The target is a pentraxin family member from Colubroidea.

Target sequence: MKSFFSFLLLLSDLLGTLSQENLEGKAFVFPLASNMVFVKLMMDLQKPLTSFTVCERFQTEVVRPFVLFSYATKDDDNEFLLHTSKQNILSVFMKQGIINFDISKTPTSSSCKEHLCFTWESKTGLASLWWNGQPLPRKIIMKNLVVQGNASIVLGQEQDSFGGQFDASQCFVGEIEDVYFWNRVLQPDEICRVWHNRVVPHPLIDWRELYYETHGDVIVAPSNICACRSEKAWIPKQA

Starting nanobody (VHH), numbered sequentially along the chain: EVQLVESGGGVVQPGGSLRLSCVASRINFRTAKMAWYRQTPGNQRDWLATISAEGRTNYADSVKGRFTVSRDNAKNTVYLQMNSLRPEDTALYYCRDFHRDYWGQGTLVTVSS

Computed backbone of the complex, before any changes:
Amino acid sequence: MKSFFSFLLLLSDLLGTLSQENLEGKAFVFPLASNMVFVKLMMDLQKPLTSFTVCERFQTEVVRPFVLFSYATKDDDNEFLLHTSKQNILSVFMKQGIINFDISKTPTSSSCKEHLCFTWESKTGLASLWWNGQPLPRKIIMKNLVVQGNASIVLGQEQDSFGGQFDASQCFVGEIEDVYFWNRVLQPDEICRVWHNRVVPHPLIDWRELYYETHGDVIVAPSNICACRSEKAWIPKQA
Amino acid sequence: EVQLVESGGGVVQPGGSLRLSCVASRINFRTAKMAWYRQTPGNQRDWLATISAEGRTNYADSVKGRFTVSRDNAKNTVYLQMNSLRPEDTALYYCRDFHRDYWGQGTLVTVSS
Repeated sequence: MKSFFSFLLLLSDLLGTLSQENLEGKAFVFPLASNMVFVKLMMDLQKPLTSFTVCERFQTEVVRPFVLFSYATKDDDNEFLLHTSKQNILSVFMKQGIINFDISKTPTSSSCKEHLCFTWESKTGLASLWWNGQPLPRKIIMKNLVVQGNASIVLGQEQDSFGGQFDASQCFVGEIEDVYFWNRVLQPDEICRVWHNRVVPHPLIDWRELYYETHGDVIVAPSNICACRSEKAWIPKQA
Repeated sequence: EVQLVESGGGVVQPGGSLRLSCVASRINFRTAKMAWYRQTPGNQRDWLATISAEGRTNYADSVKGRFTVSRDNAKNTVYLQMNSLRPEDTALYYCRDFHRDYWGQGTLVTVSS
């Protein structure tokens, strides 16, 4: 009973704050619109950022605005936000700065999933969006901004205060997977590697070793296969 | 349908003051980050101020110390108090739901002698 009580206390502390898992081949499922449904990601970074890259893969049928990545600090609940403002526009917010990427002219993905990588560098304010492995024209946002550490990072909800004040009318519904964050600008060949689910070293948020909390009805499930297998896999050879 | 309605614009002498209001409907105002912008002819809309749901404010350098943003959540209203107005403050002033990209129709402020 003492070791069970010790395990229960330790497990209670872990269940209250953090899960750690390799989520390769798995996705977060956000099954319904609710301000109670979200994932909190843990990133151990106290120092400010002068550059970063964030990548993620997702699948949704939502046509209204929705959030893809929310990074709040005690200085600004909107330190960094990836958000769709309408059906073919990815909006990036950094404090008061806003830029929009028009993805309507990108080739149709051969997959049911969308993938993005966004990079930003402080000295120039240069912002790059790669959508489904293809770069869009670069833009400038918040030149000389230093992005604060000690962030609250949330998937599925937009933060209107540090760690809270969610609005279901902007929530994400669908599936999110392959979330990564680096404290540097990835080179084009590295972004292509991420697009193909290959390893790019030293992420601060690592899908293969993810520290996270699920809230509400979020489910961790195997990733969707976007289509039945091709003709080449239609009749597999018996071993 | 979301509606943002600005009011309080008008003609004022240099050094004067105006208070703009923006009444929001059909949004969850208590969680909304609200913003004020202005636009002069031939130019893009310029950000002036934001106010978070918790009341935290931020200002553009061009208006800091002269303009004050505030909110009344009971009235679903955001305000812009403009003091020490200058001719270069002449513009169409817009209220915005910052994240959802809803805009009001604007209210005209003219500062002239």

All structures and binding outcomes here are computed predictions, not measurements.

The first design makes the mutation R56Q in the starting nanobody, our initial parent. Binder Arg56, in CDR2, hydrogen-bonds to the backbone of target Lys74 and Asp75. The mutation leaves the predicted hold on the target about as it was. Gln56 keeps the bond to Asp75, suggesting that a positive charge is not essential here. The parent keeps Arg56.

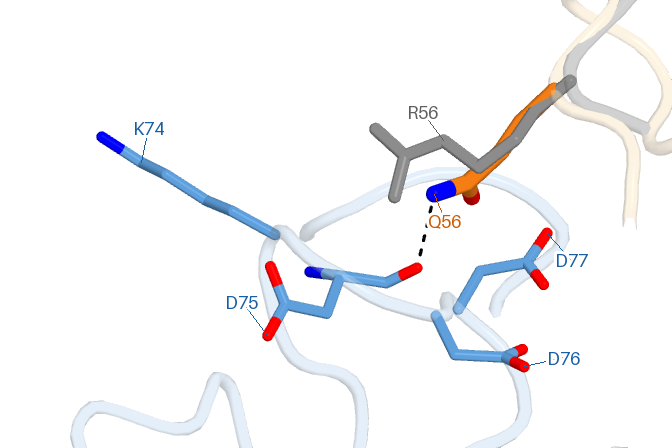
R56Q beside target Lys74 to Asp77, with the old side chain in gray, the new one in orange and target residues in blue. The close-ups each come from a single predicted structure, whose polar contacts are dashed; only those that persist from model to model count as bonds in the text.

The next design pairs R30H with F98G. Binder Arg30, in CDR1, only grazes target Gln165, while Phe98, in CDR3, rests against target Phe93, Gln96 and Ile98. The pair is a large loss for predicted binding. No reliable bound arrangement emerges. Stripping an aromatic ring from a largely hydrophobic patch is a plausible cause, but the two mutations cannot be separated.

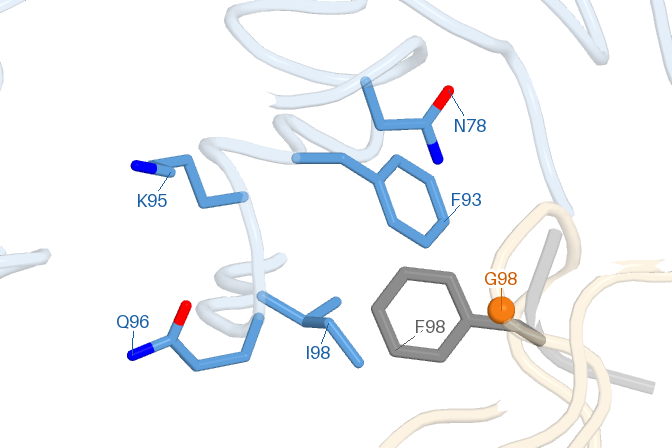
F98G near target Phe93, Gln96 and Ile98.

N28T and F98V also come together. Binder Asn28, in CDR1, has marginal contact with target Asp167, and Phe98 covers the patch around target Phe93. These mutations are predicted to weaken binding greatly. The nanobody cannot be placed with confidence. Valine may be too short to replace the ring, though Thr28 could share the blame.

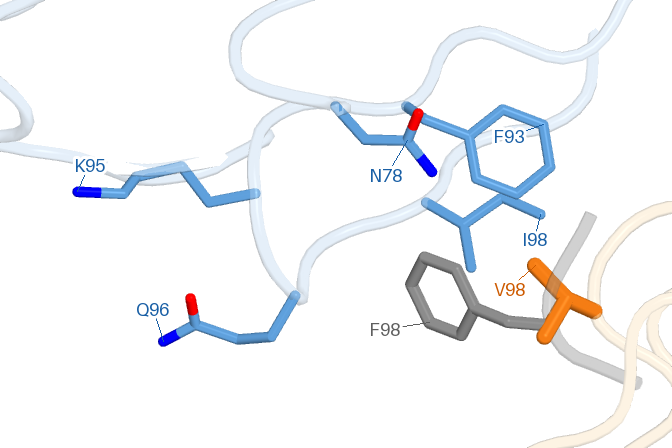
F98V near target Phe93, Gln96 and Ile98.

Now consider S52N in CDR2 with R96K in CDR3. Binder Ser52 just brushes target Asp77, as binder Arg96 does target Ile98. Modelled engagement of the target intensifies. Asn52 lies against Asp77 and hydrogen-bonds to it, while Lys96 remains peripheral. Neighbouring binder Ala53 settles against target Asp160 and Gln165, forming a backbone-to-backbone hydrogen bond with Asp160. The longer amide may help seat CDR2, although this design alone cannot assign credit. Both mutations pass into the new parent.

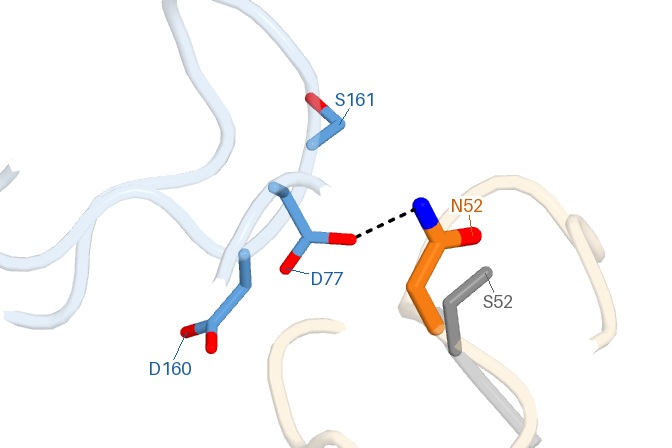
S52N beside target Asp77, Asp160 and Ser161.

On this parent, R56D is combined with H99F. Binder Arg56 bonds to the backbone of target Lys74 and contacts Asp75. Binder His99, in CDR3, hydrogen-bonds to target Asn78, Glu158 and Asp160, and also lies against Leu81 and Phe93. The predicted verdict is strongly destabilizing for binding. There is no dependable complex to inspect. Asp56 might be repelled by the target's nearby aspartates, and phenylalanine might fit poorly where the smaller histidine sat. Either or both could matter.

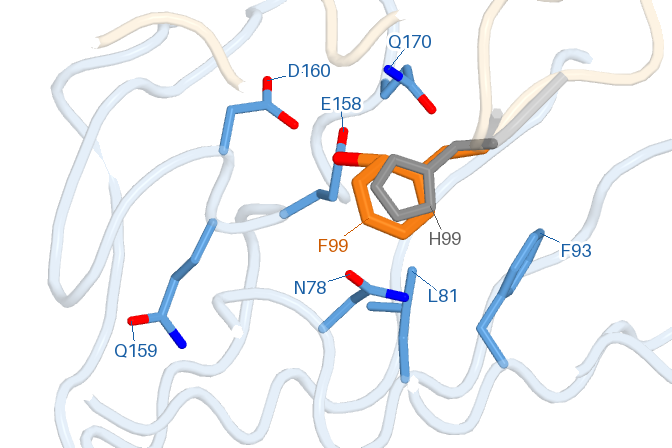
H99F among target Asn78, Leu81, Phe93, Glu158 and Asp160.

F98V is now made alone. In this parent, binder Phe98 touches target Asn78, Phe93, Gln96 and Ile98. Computed engagement is reduced relative to the parent. Val98 reaches only Phe93, and packing is also lost between binder Asn52 and target Asp77 and between binder Arg100 and target Gln170. Hydrophobic character alone seems insufficient: the side chain needs the breadth to span the patch.

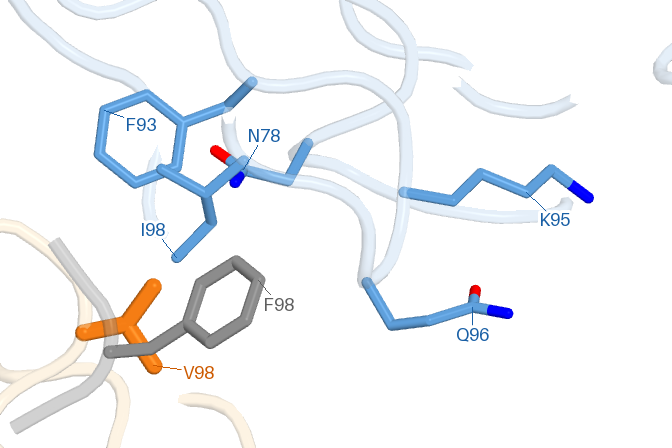
F98V with target Asn78, Phe93, Gln96 and Ile98.

A53F changes the binder alanine that sits against target Asp160 and Gln165 and bonds to the Asp160 backbone. It leaves the predicted hold looser than the parent's. Phe53 still touches both residues, but the backbone bond disappears, as do the bonds from binder Asn52 to target Asp77 and from binder Glu54 to target Ser161. New contact between binder Thr31 and target Asp167 does not compensate. The ring probably pushes CDR2 out of position.

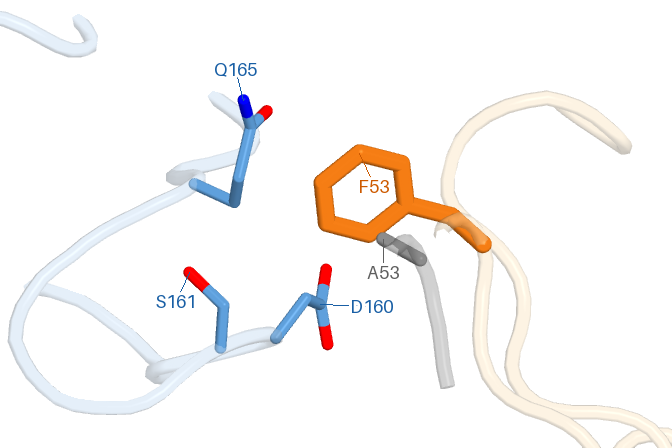
A53F beside target Asp160, Ser161 and Gln165.

Another design joins N52S with N58R, both in CDR2. Binder Asn52 bonds to target Asp77, whereas Asn58 only skims target Asp75 and Asp76. The combination is a loss for predicted binding. Arg58 forms a salt bridge with Asp76 but also approaches the like charge of target Lys95. Ser52 loses the Asp77 bond and binder Ala53 loses its contacts, although binder Thr31 gains a bond to target Asp167. Charge repulsion, a loosened loop or both may outweigh the additions.

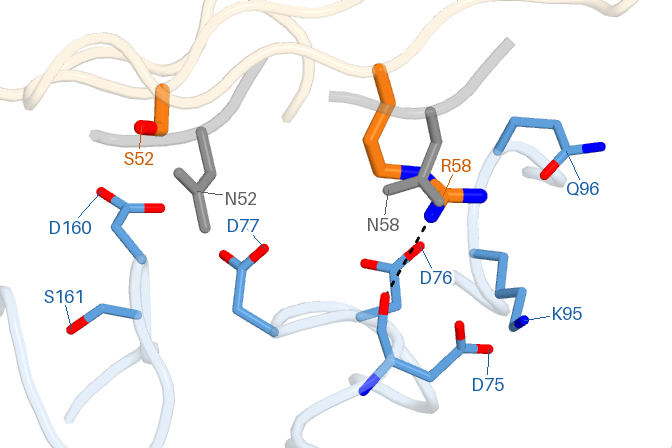
N58R and N52S near target Asp76, Asp77, Lys95 and Asp160.

H99V replaces the binder histidine that bonds to target Asn78, Glu158 and Asp160 and leans on Leu81 and Phe93. This mutation is predicted to strengthen binding. Val99 nestles against target Leu81, His83, Phe93 and Glu158. The histidine's hydrogen bonds are gone, along with one from binder Arg100 to target Ser169. Burying a polar group means giving up its bonds to water, so a compact nonpolar side chain may suit this partly hydrophobic site better. This design becomes the parent.

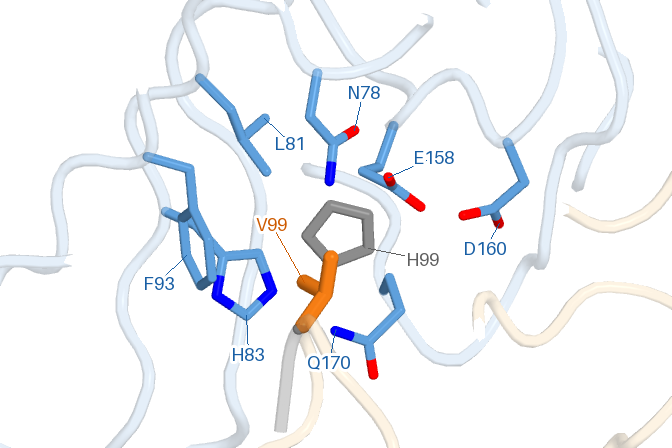
H99V among target Leu81, His83, Phe93 and Glu158.

N52S is then made alone, replacing the binder amide that touches and hydrogen-bonds to target Asp77. Modelled engagement wanes. Ser52 scarcely reaches Asp77, and binder Ala53 loses both its backbone bond to target Asp160 and its contact with Gln165. This reversal isolates position 52 and supports the idea that asparagine both grips the target and positions its neighbour.

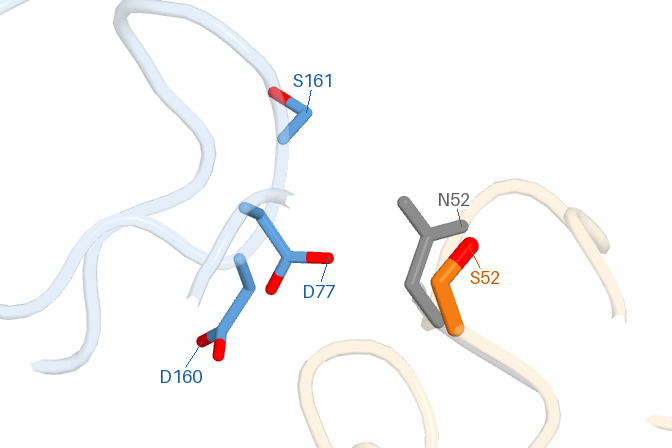
N52S beside target Asp77, Asp160 and Ser161.

F98Y adds a hydroxyl to the binder ring that lies on target Phe93, Gln96 and Ile98. The change is computed to be strongly destabilizing for binding. Tyr98 retains that packing and even adds hydrogen bonds to the backbone of target Lys95 and Gln96, so the contacts do not explain the result. The cost of burying the hydroxyl is one possibility.

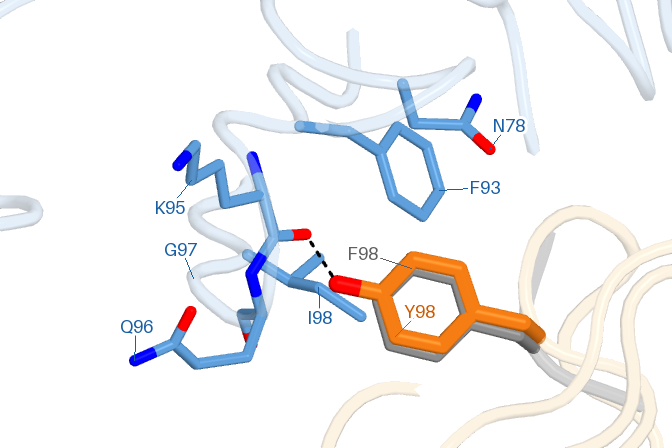
F98Y near target Phe93, Lys95, Gln96 and Ile98.

F98E exchanges the same ring, with its contacts to target Phe93, Gln96 and Ile98, for an acidic side chain. Predicted engagement is sharply reduced relative to the parent. No trustworthy binding geometry is found. A carboxylate is presumably a poor partner for phenylalanine and isoleucine, which offer nothing to balance its charge.

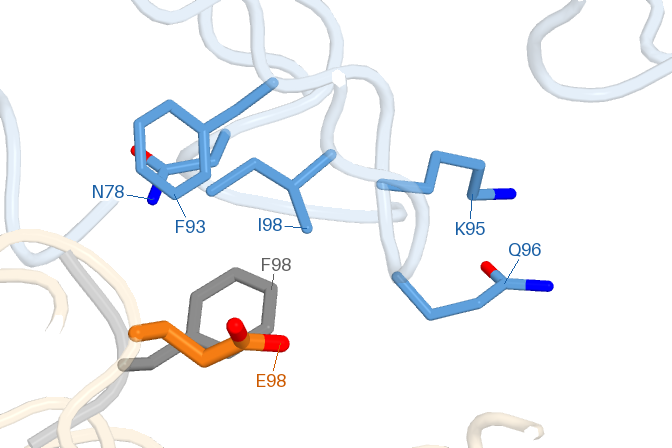
F98E near target Phe93, Gln96 and Ile98.

A53R returns to the binder alanine lodged against target Asp160 and Gln165. The expected hold on the target is looser than the parent's. Arg53 keeps both contacts and adds a salt bridge to Asp160 and a hydrogen bond to Gln165, yet the backbone bond to Asp160 is lost. As with phenylalanine, bulk seems to prevent the two main chains from meeting closely.

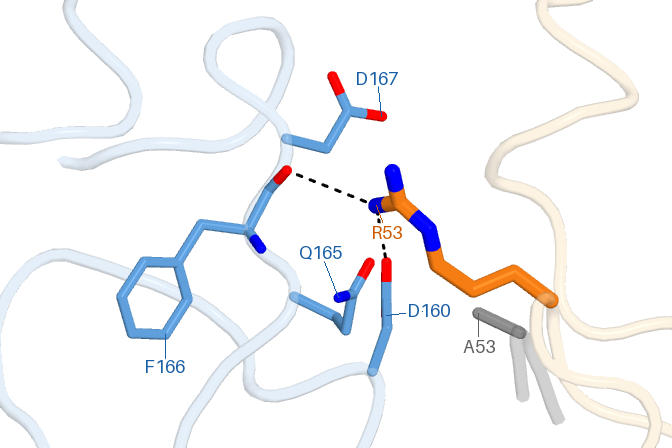
A53R near target Asp160, Gln165, Phe166 and Asp167.

R56Q is tried in the current parent, where binder Arg56 bonds only to the backbone of target Lys74. Here it is a gain for predicted binding. Gln56 bonds to the backbone of both Lys74 and Asp75, and is carried forward. The same mutation made little predicted difference in the starting nanobody, so the intervening changes may have placed the shorter amide within reach of both partners. A mutation's value can depend on its background.

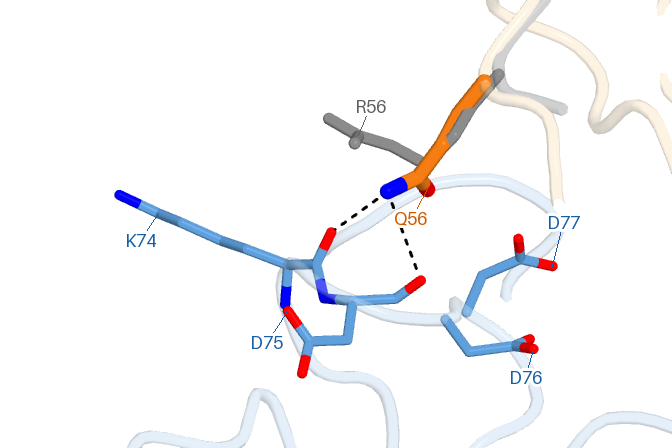
R56Q beside target Lys74, Asp75, Asp76 and Asp77.

A53Y is made in this new parent, where binder Ala53 still contacts target Asp160 and Gln165 and keeps its backbone bond. The mutation is predicted to weaken binding. Tyr53 loses Asp160 and only grazes Gln165, while binder Glu54 lets go of target Ser161. Binder Thr31 gains contacts with target Asp160 and Asp167, suggesting that a large side chain again shifts the binder at the expense of CDR2.

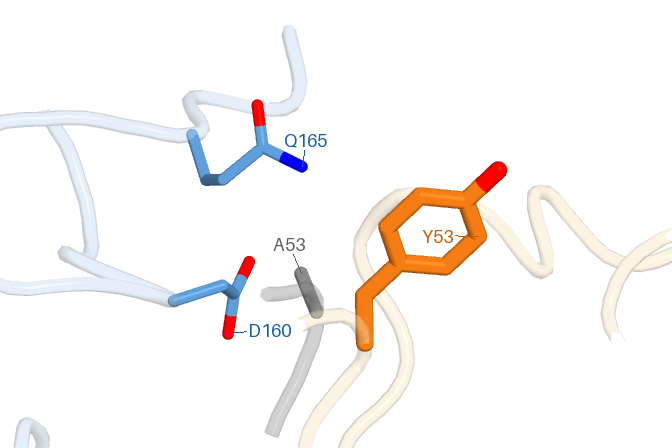
A53Y beside target Asp160 and Gln165.

The best design overall carries S52N, R56Q, R96K and H99V. It is predicted to bind far better than the starting nanobody, with a confidently modelled interface.

Final sequence: EVQLVESGGGVVQPGGSLRLSCVASRINFRTAKMAWYRQTPGNQRDWLATINAEGQTNYADSVKGRFTVSRDNAKNTVYLQMNSLRPEDTALYYCKDFVRDYWGQGTLVTVSS

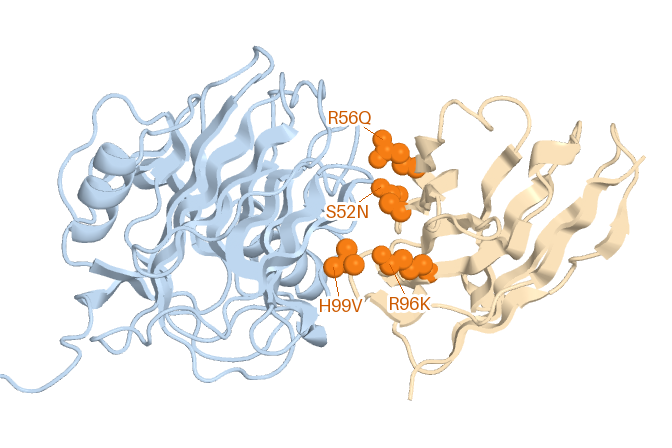
The whole final complex, with the target in pale blue, the binder in pale orange and side chains that differ from the start as orange spheres.

In CDR3, the predictions favor nonpolar side chains of particular sizes. Binder position 98 prefers phenylalanine, spanning target Phe93, Gln96 and Ile98, over the smaller, acidic or hydroxylated alternatives tried. Position 99 does best with compact valine against target Leu81, His83, Phe93 and Glu158.

In CDR2, they favor neutral amides and a close backbone approach: Asn52 bonding to target Asp77, Gln56 to the backbone of target Lys74 and Asp75, and a small Ala53 that lets the main chain pair with target Asp160. Around these, binder Lys33 forms salt bridges with target Asp76 and Asp77, binder Arg100 pairs with target Asp167, binder Glu54 bonds to target Ser161, and framework Trp47 rests on target Gln96, though no mutation tests these positions.

The predictions argue against bulk at binder position 53, against replacing Phe98, and against assuming that an added hydrogen bond or salt bridge is worth more than the fit already there.